# Minibinder interface with charged multivesicular body protein 2b-B

The target is charged multivesicular body protein 2b-B from Bacteroidales, possibly a single domain of it. Its site is a set of strands rich in aromatic and aliphatic side chains, bordered by loops. All structures and binding outcomes here are computed, not measured.

Target sequence: MKDIHYYFILNVGAADGGEVTHAMFQGKIEYKPGAFDAFWDRDEAVSRLESEEIRKQMVELGVQMEIVQIP

Starting 93-residue minibinder: MTEYKTVTLNINGKDHPVPFAIVHRKDGNVVFLGAFEEWDEEEEEEVPYFVGIEYNKKTGEFIPGAKREKKGKITEVEVTLSPEAYEQLKALV

Predicted structure:
């Protein structure tokens, strides 16, 4: 029996311990509190997060983003 | 170890029970993440809704957001917190 899962890309912390303000929204990292991207296809979520552009942005902005599966 | 709690929200003008995962961020803020499916008469199938609510511990503010995916297109939908939903979420932070 297959379980249905959903995948959110979530900012889980700032590198300096500061306030978490940036989010991934519509495939971009933006200053947009409360925003998120979500998927029901895990491969799409992984591809979005692991792109070179997004990984560079995470380093430049000092933010950590992770995929959160629910359930 | 992920906690889940169902909270009823008004989404797109209609009340829905949403099972939320509760995520505590390093800065002390809390994010509620949930999803559900709803029968769509036009598509004749279940379509997914994704809900995120961010609680800012510093301001005490909840920032809700929801979106629906239909025919590969994602559209933002309105979400409002009733006084009852607000109290349920506040108790969890």
């Amino acid at each position: 029996m297959k379980d249905i899962h959903y995948y959110f890309i979530l900012n889980v912390g700032a590198a300096d311990g500061g306030e978490v303000t940036h989010a991934m929204f519509q495939g971009k990292i933006e200053y947009k509190p409360g925003a998120f991207d979500a998927f029901w296809d895990r491969d799409e979520a992984v591809s979005r997060l692991e792109s070179e552009e997004i990984r560079k942005q995470m380093v430049e902005l000092g933010v950590q983003m992770e995929i959160v599966q629910i359930p | 170890m992920t906690e889940y709690k169902t909270v009823t929200l008004n989404i797109n003008g209609k009340d829905h029970p949403v099972p939320f995962a509760i995520v505590h961020r390093k800065d002390g803020n809390v994010v509620f993440l949930g999803a559900f499916e709803e029968w769509d008469e036009e598509e004749e199938e279940e379509v997914p809704y994704f809900v995120g609510i961010e609680y800012n511990k510093k301001t005490g503010e909840f920032i809700p957001g929801a979106k629906r995916e239909k025919k590969g297109k994602i559209t933002e939908v309105e979400v409002t917190l009733s006084p009852e939903a607000y109290e349920q979420l506040k108790a969890l932070v």

Each variant is built on the reference, the best design up to that point, and compared with it. Substitutions carry forward only when a variant becomes the reference.

## The binder's sheet and its edges

F50L+E54D+E69N is predicted to disfavor binding. In the reference, binder F50 lies against target Y6, F8, F36, A38 and F39, binder E54 hydrogen-bonds to the target's G34 backbone, and binder E69 grazes target W40. The variant has no reliable pose. Shorter side chains may fall short of these partners, but no single substitution can be blamed.

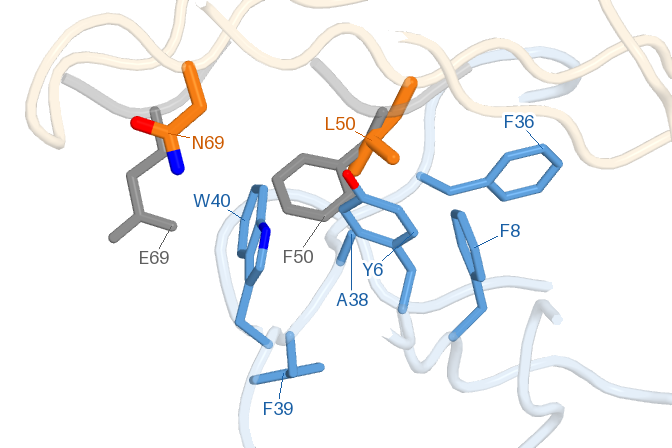
F50L and E69N near target Y6, F8, F36 and W40, with old side chains gray, new ones orange and target residues blue. Each close-up shows one of several predicted models, with close polar atoms joined by dashes; a bond that most other predictions lack is treated as absent in the text.

Predicted binding after A21I+A35V+G52V is far worse than that of the reference. Binder A35 rests on target Y6, while binder A21 and G52 just reach target I70 and F36, respectively. Three beta-branched replacements may crowd the interface, though the complex is too uncertain to show this.

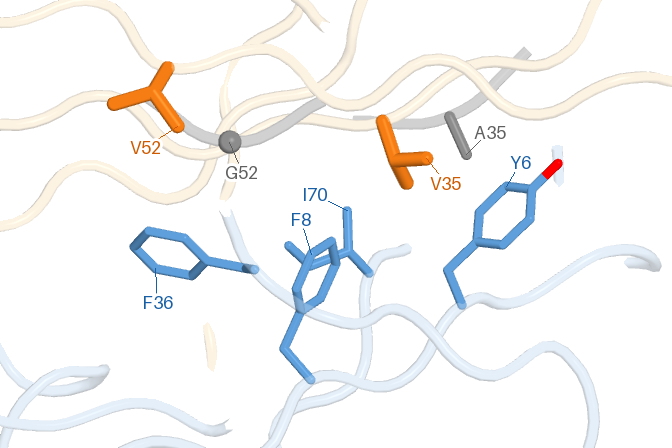
A35V and G52V near target Y6, F8, F36 and I70.

Compared with the reference, the binder carrying K26W+E54N+I63N shows a predicted loss of affinity. Binder K26 skims target V12, binder E54 and I63 both meet target G34, and I63 also covers target P33. No dependable pose emerges; the asparagines plausibly give up some of that packing.

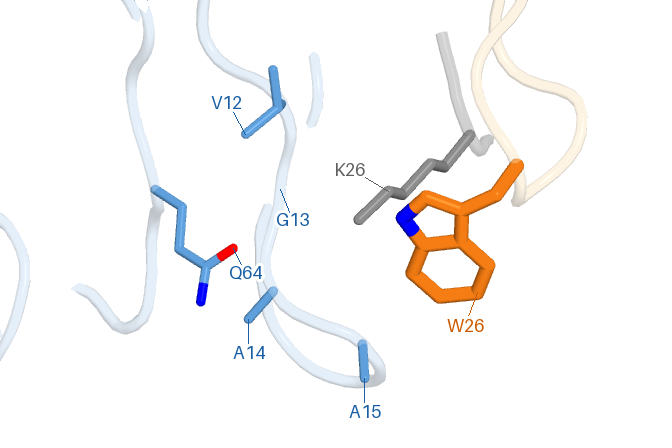
K26W beside target V12, G13, A14 and A15.

Relative to the reference, T2Q leaves the modelled association essentially unaltered. Neither threonine nor glutamine at this binder loop position keeps a steady contact with the target.

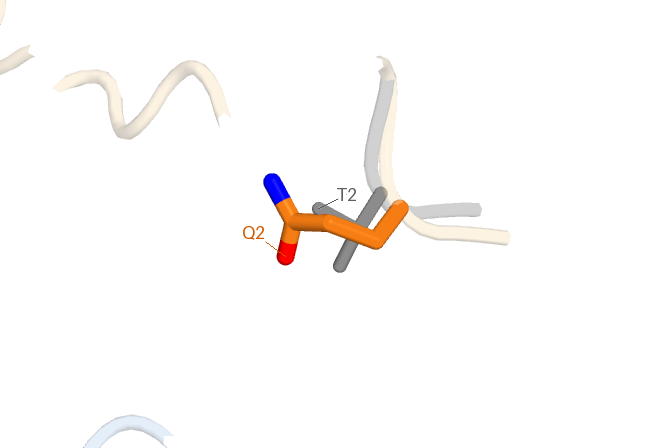
T2Q, with no target residue close enough to draw.

K26W+E37V+G65V versus the reference is about equivalent in predicted affinity. Binder W26 only brushes target V12, as lysine does. Binder V37 trades a hydrogen bond to target Y6 for packing on W40, and binder V65 settles against target G34 and F36. Binder D27 loses its bond to the target's V20 backbone, so added packing may offset lost hydrogen bonds.

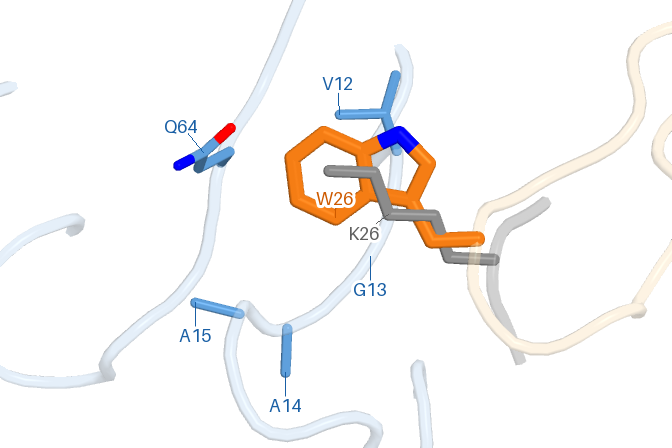
K26W near target V12 through A15 and Q64.

The Y4F+N56K+A66L substitutions reduce predicted affinity. In the reference, binder Y4 lightly touches target I70 and P71, and binder N56 and A66 have no stable target partners. The variant cannot be placed with confidence, and these sparse contacts do not explain the loss.

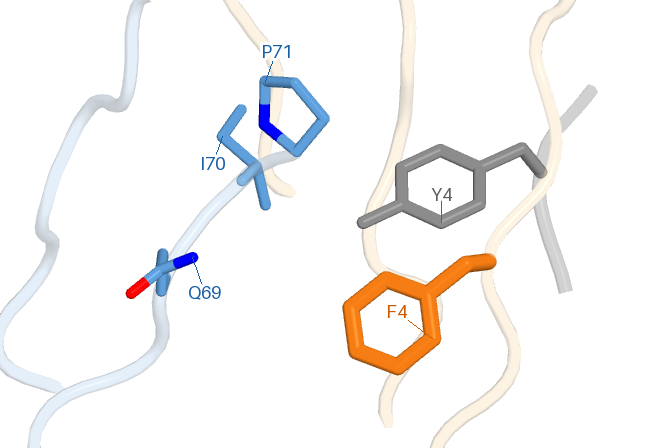
Y4F beside target Q69, I70 and P71.

## The backbone at target N11

R25E, in the binder's second strand, is predicted to strongly disfavor binding. Binder R25 hydrogen-bonds to the backbone of target N11 and leans on target V20. Glutamate is shorter, oppositely charged and unable to donate that bond, which may be why no clear pose results.

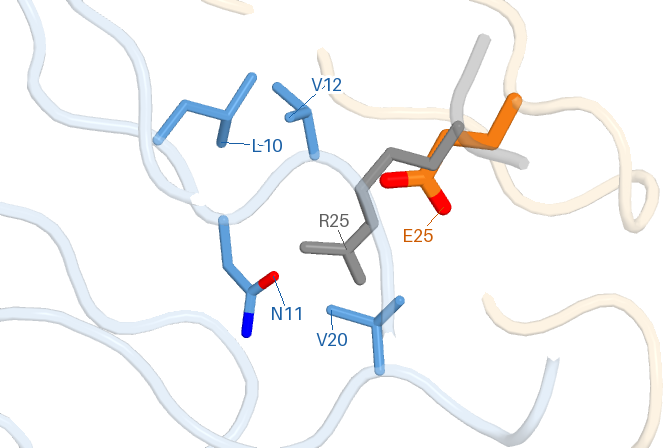
R25E laid onto the reference pose, near target L10, N11, V12 and V20.

Computed binding after R25A+E37V+I63Y is far worse than that of the reference, and the pose is uncertain. Alanine cannot reproduce the arginine's bond to target N11, a likely cause given R25E. However, the binder's contacts from E37 to target Y6 and from I63 to target P33 and G34 are also at stake.

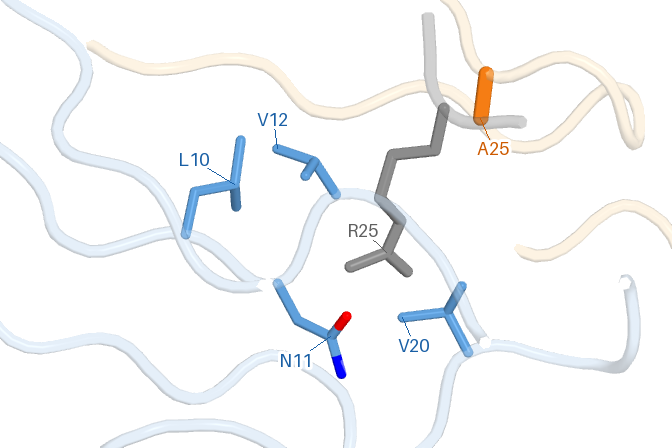
R25A overlaid on the reference pose, with target L10, N11, V12 and V20.

## The hydrophobic face around target F8 and F36

Compared with the reference, the binder carrying G52M+G65A+I74K shows a predicted gain in affinity and becomes the new reference. Where both glycines hardly reach target F36, binder M52 now covers target G34 and F36, and binder A65 meets the same ring. Binder K74 hydrogen-bonds to the target's A38 backbone, whereas isoleucine has no lasting contact. Burying the ring and adding the bond may both help.

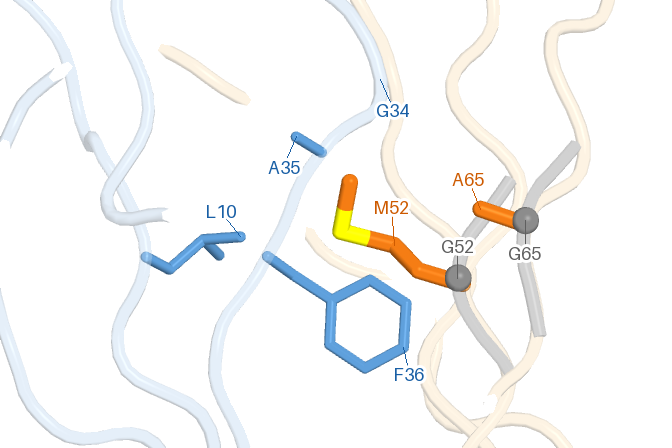
G52M and G65A near target L10, G34, A35 and F36.

Relative to this reference, L33K+K67R+E69K greatly weakens the modelled association, leaving no trustworthy pose. Binder L33 sits among target F8, L10, V68 and I70, where burying a charge is probably costly. Replacing binder K67 could also disturb its bond to the target's F36 backbone and its salt bridge with target D37. Binder E69 has no steady contact here.

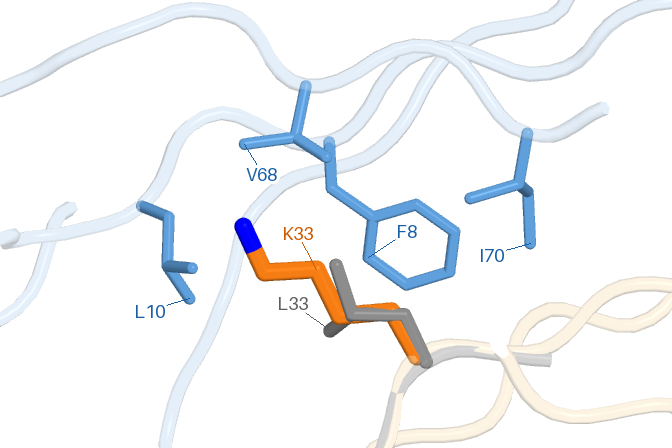
L33K laid onto the reference pose, among target F8, L10, V68 and I70.

H24R+R25K+M52F versus the reference is predicted to be weaker. Binder position 24 stays off the target, binder K25 keeps the target N11 bond and adds one to T21, and binder F52 spreads over target F8, L10, T21 and F36. Yet binder positions 25 and 27 let go of target V20, and binder F50 leaves target W40. The rigid ring may shift the binder's seating.

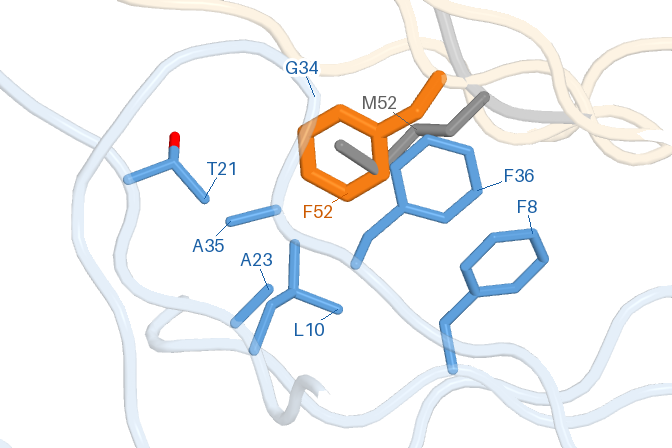
M52F near target F8, L10, T21 and F36.

The A66G substitution is roughly neutral for predicted affinity. Either binder residue only grazes target F36. Packing of binder F50 on target W40 and binder I63 on target G34 disappears, suggesting that these contacts contribute little.

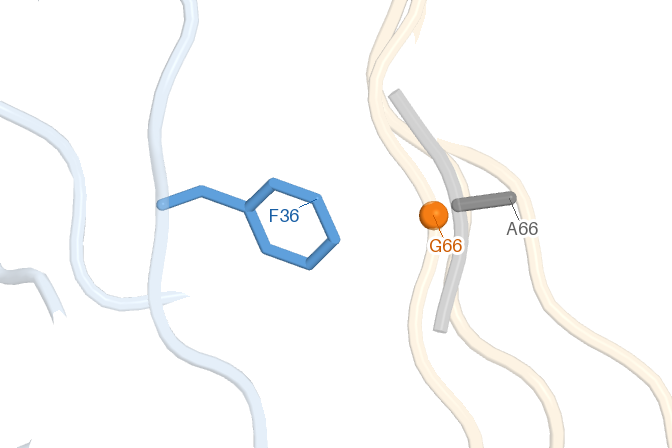
A66G beside target F36.

V51A, in the binder's fourth strand, has little influence on predicted binding. Valine and alanine alike scarcely reach target F8 and F36, so there is little packing to lose. A salt bridge appears between binder K74 and target D37 without evident benefit.

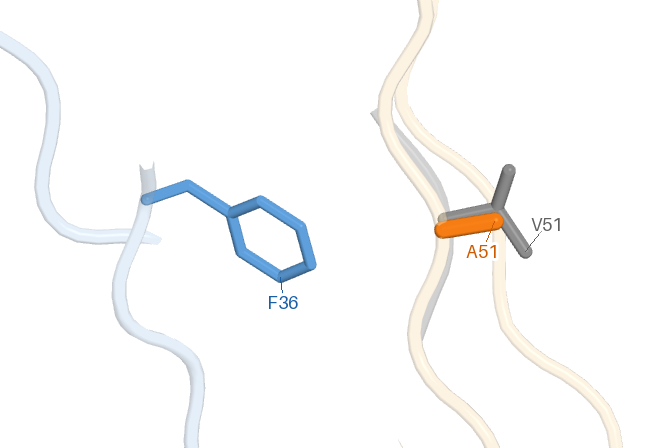
V51A beside target F36.

## The strands bearing target Y6, F36 and W40

Predicted binding after F50Y+M52K+K73E is on par with that of the reference. Binder Y50 keeps most of the ring's packing and hydrogen-bonds to the target's W40 backbone. Binder K52 still covers target G34 and F36 and bonds to the target's A35 backbone, so its long stem seems to stand in for methionine. Binder position 73 stays clear of the target. Contacts lost from binder D27 to target V20 and binder E37 to target W40 may cancel any gain.

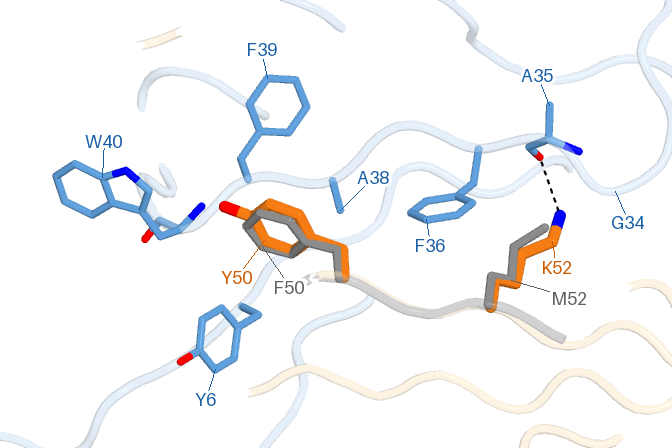
F50Y and M52K near target Y6, G34, A35, F36 and W40.

Compared with the reference, the binder carrying V23I+E37I+P48T shows no appreciable change in predicted affinity. Binder position 23 shifts its faint contact from target L10 to V68. Binder I37 gives up the target Y6 hydrogen bond and W40 packing, and binder T48 rests on target Y6 instead of W40. Elsewhere, binder D27 releases target V20 while binder K74 pairs with target D37. This rim appears tolerant.

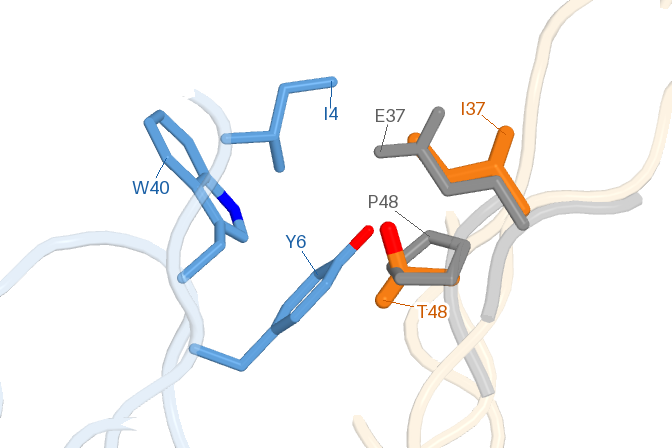
E37I and P48T near target I4, Y6 and W40.

Relative to the reference, M52T greatly weakens the computed association. Binder M52 stretches across target G34 and F36, and short, branched, polar threonine probably cannot fill that space. No reliable pose results, but the single change shows that this position matters.

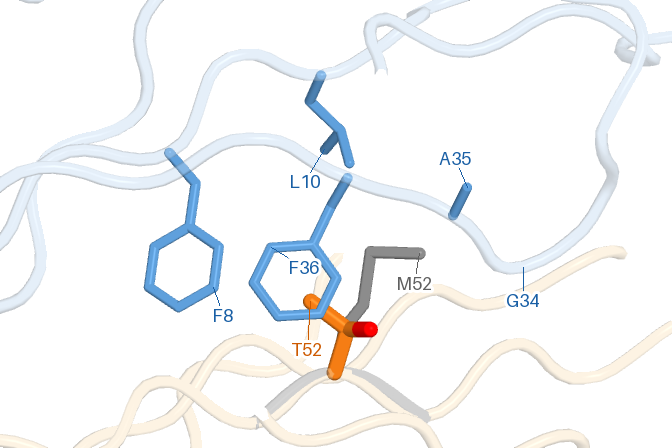
M52T overlaid on the reference pose, near target F8, L10, G34 and F36.

G34F+F36Y+M52S versus the reference is predicted to be far weaker, with no settled pose. The binder's own G34 skims target F8 and I70, and the binder's F36 skims target Y6. Serine likely forfeits the methionine's packing, as threonine seems to, and a ring replacing glycine may also clash.

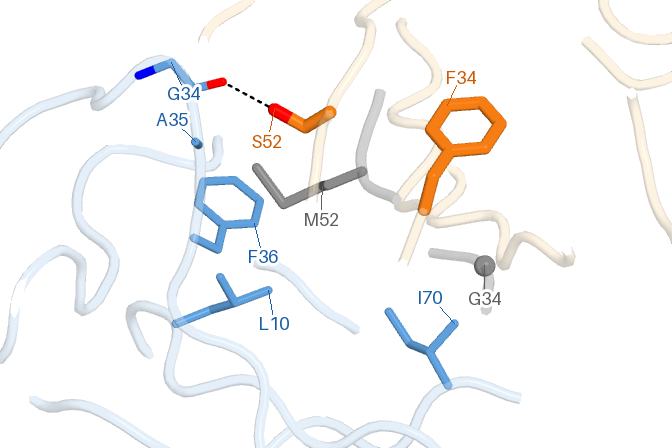
M52S and G34F near target L10, G34, F36 and I70.

The E37D+F50Y+K67L substitutions enhance predicted affinity, and this variant becomes the reference. Binder D37 retains the hydrogen bond to target Y6, and binder Y50 adds one to the target's W40 backbone. Binder L67 drops the lysine's polar contacts but stays on target F36, a suitable partner for leucine, while binder K74 takes over the salt bridge with target D37. The gain comes despite lost contacts with target V20 and lost packing on target W40. Since F50Y also occurs in a neutral variant, the credit stays with the combination.

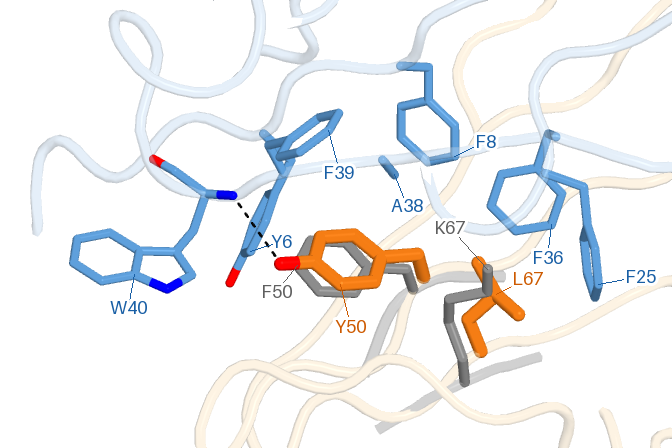
F50Y and K67L near target Y6, F8, F36 and W40.

## The loop around target G17

N56I, in the binder's fourth strand, is predicted to favor binding and is carried forward. Asparagine grazes only target E19, whereas isoleucine lightly touches G17, G18 and E19. Binder D27 gains packing on target G17, and binder R25 forms a salt bridge with target E66. Because the direct contacts are faint, the benefit may come from how neighboring residues settle.

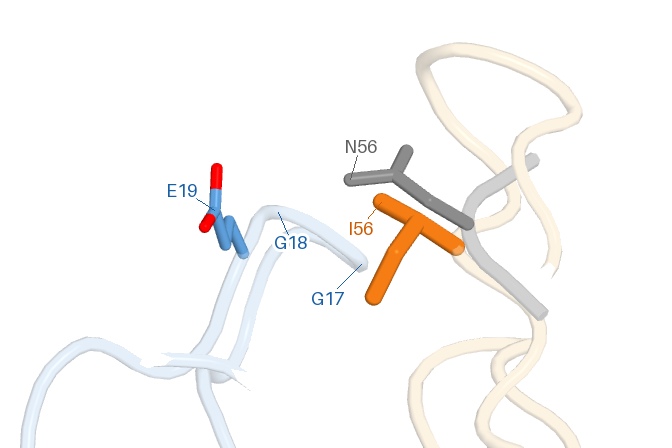
N56I beside target G17, G18 and E19.

## The whole interface

The best design carries E37D+F50Y+G52M+N56I+G65A+K67L+I74K. It is predicted to bind far better than the start, and its interface is modelled with confidence.

Final sequence: MTEYKTVTLNINGKDHPVPFAIVHRKDGNVVFLGAFDEWDEEEEEEVPYYVMIEYIKKTGEFIPAALREKKGKKTEVEVTLSPEAYEQLKALV

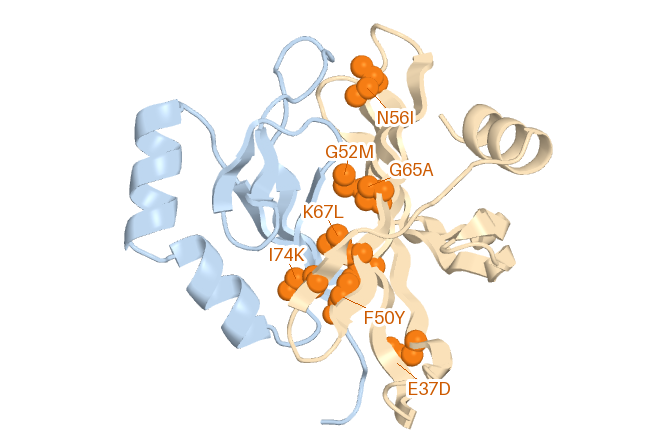
The final complex, with the target pale blue, the binder pale orange and side chains that differ from the start as orange spheres.

The predictions favor a binder sheet that covers the target's hydrophobic face. Binder position 33 suits leucine against target F8, L10, V68 and I70. Position 50 suits an aromatic ring among target Y6, F8, F36 and F39, with tyrosine also reaching the W40 backbone. Binder position 52 appears to need a long, flexible side chain such as methionine, joined on target F36 by binder A65 and L67.

Around that core, the models favor long basic side chains: binder R25 for the target's N11 backbone and E66, and binder K74 for the target's A38 backbone and D37. Isoleucine is preferred over asparagine at binder position 56, beside the target's G17 loop.

The clearest predicted liabilities are glutamate at binder position 25 and threonine at 52. Combined substitutions also argue, less directly, against alanine at 25, a charge at 33, losing the ring at 50, other short side chains at 52, and added bulk at 21, 34 or 35.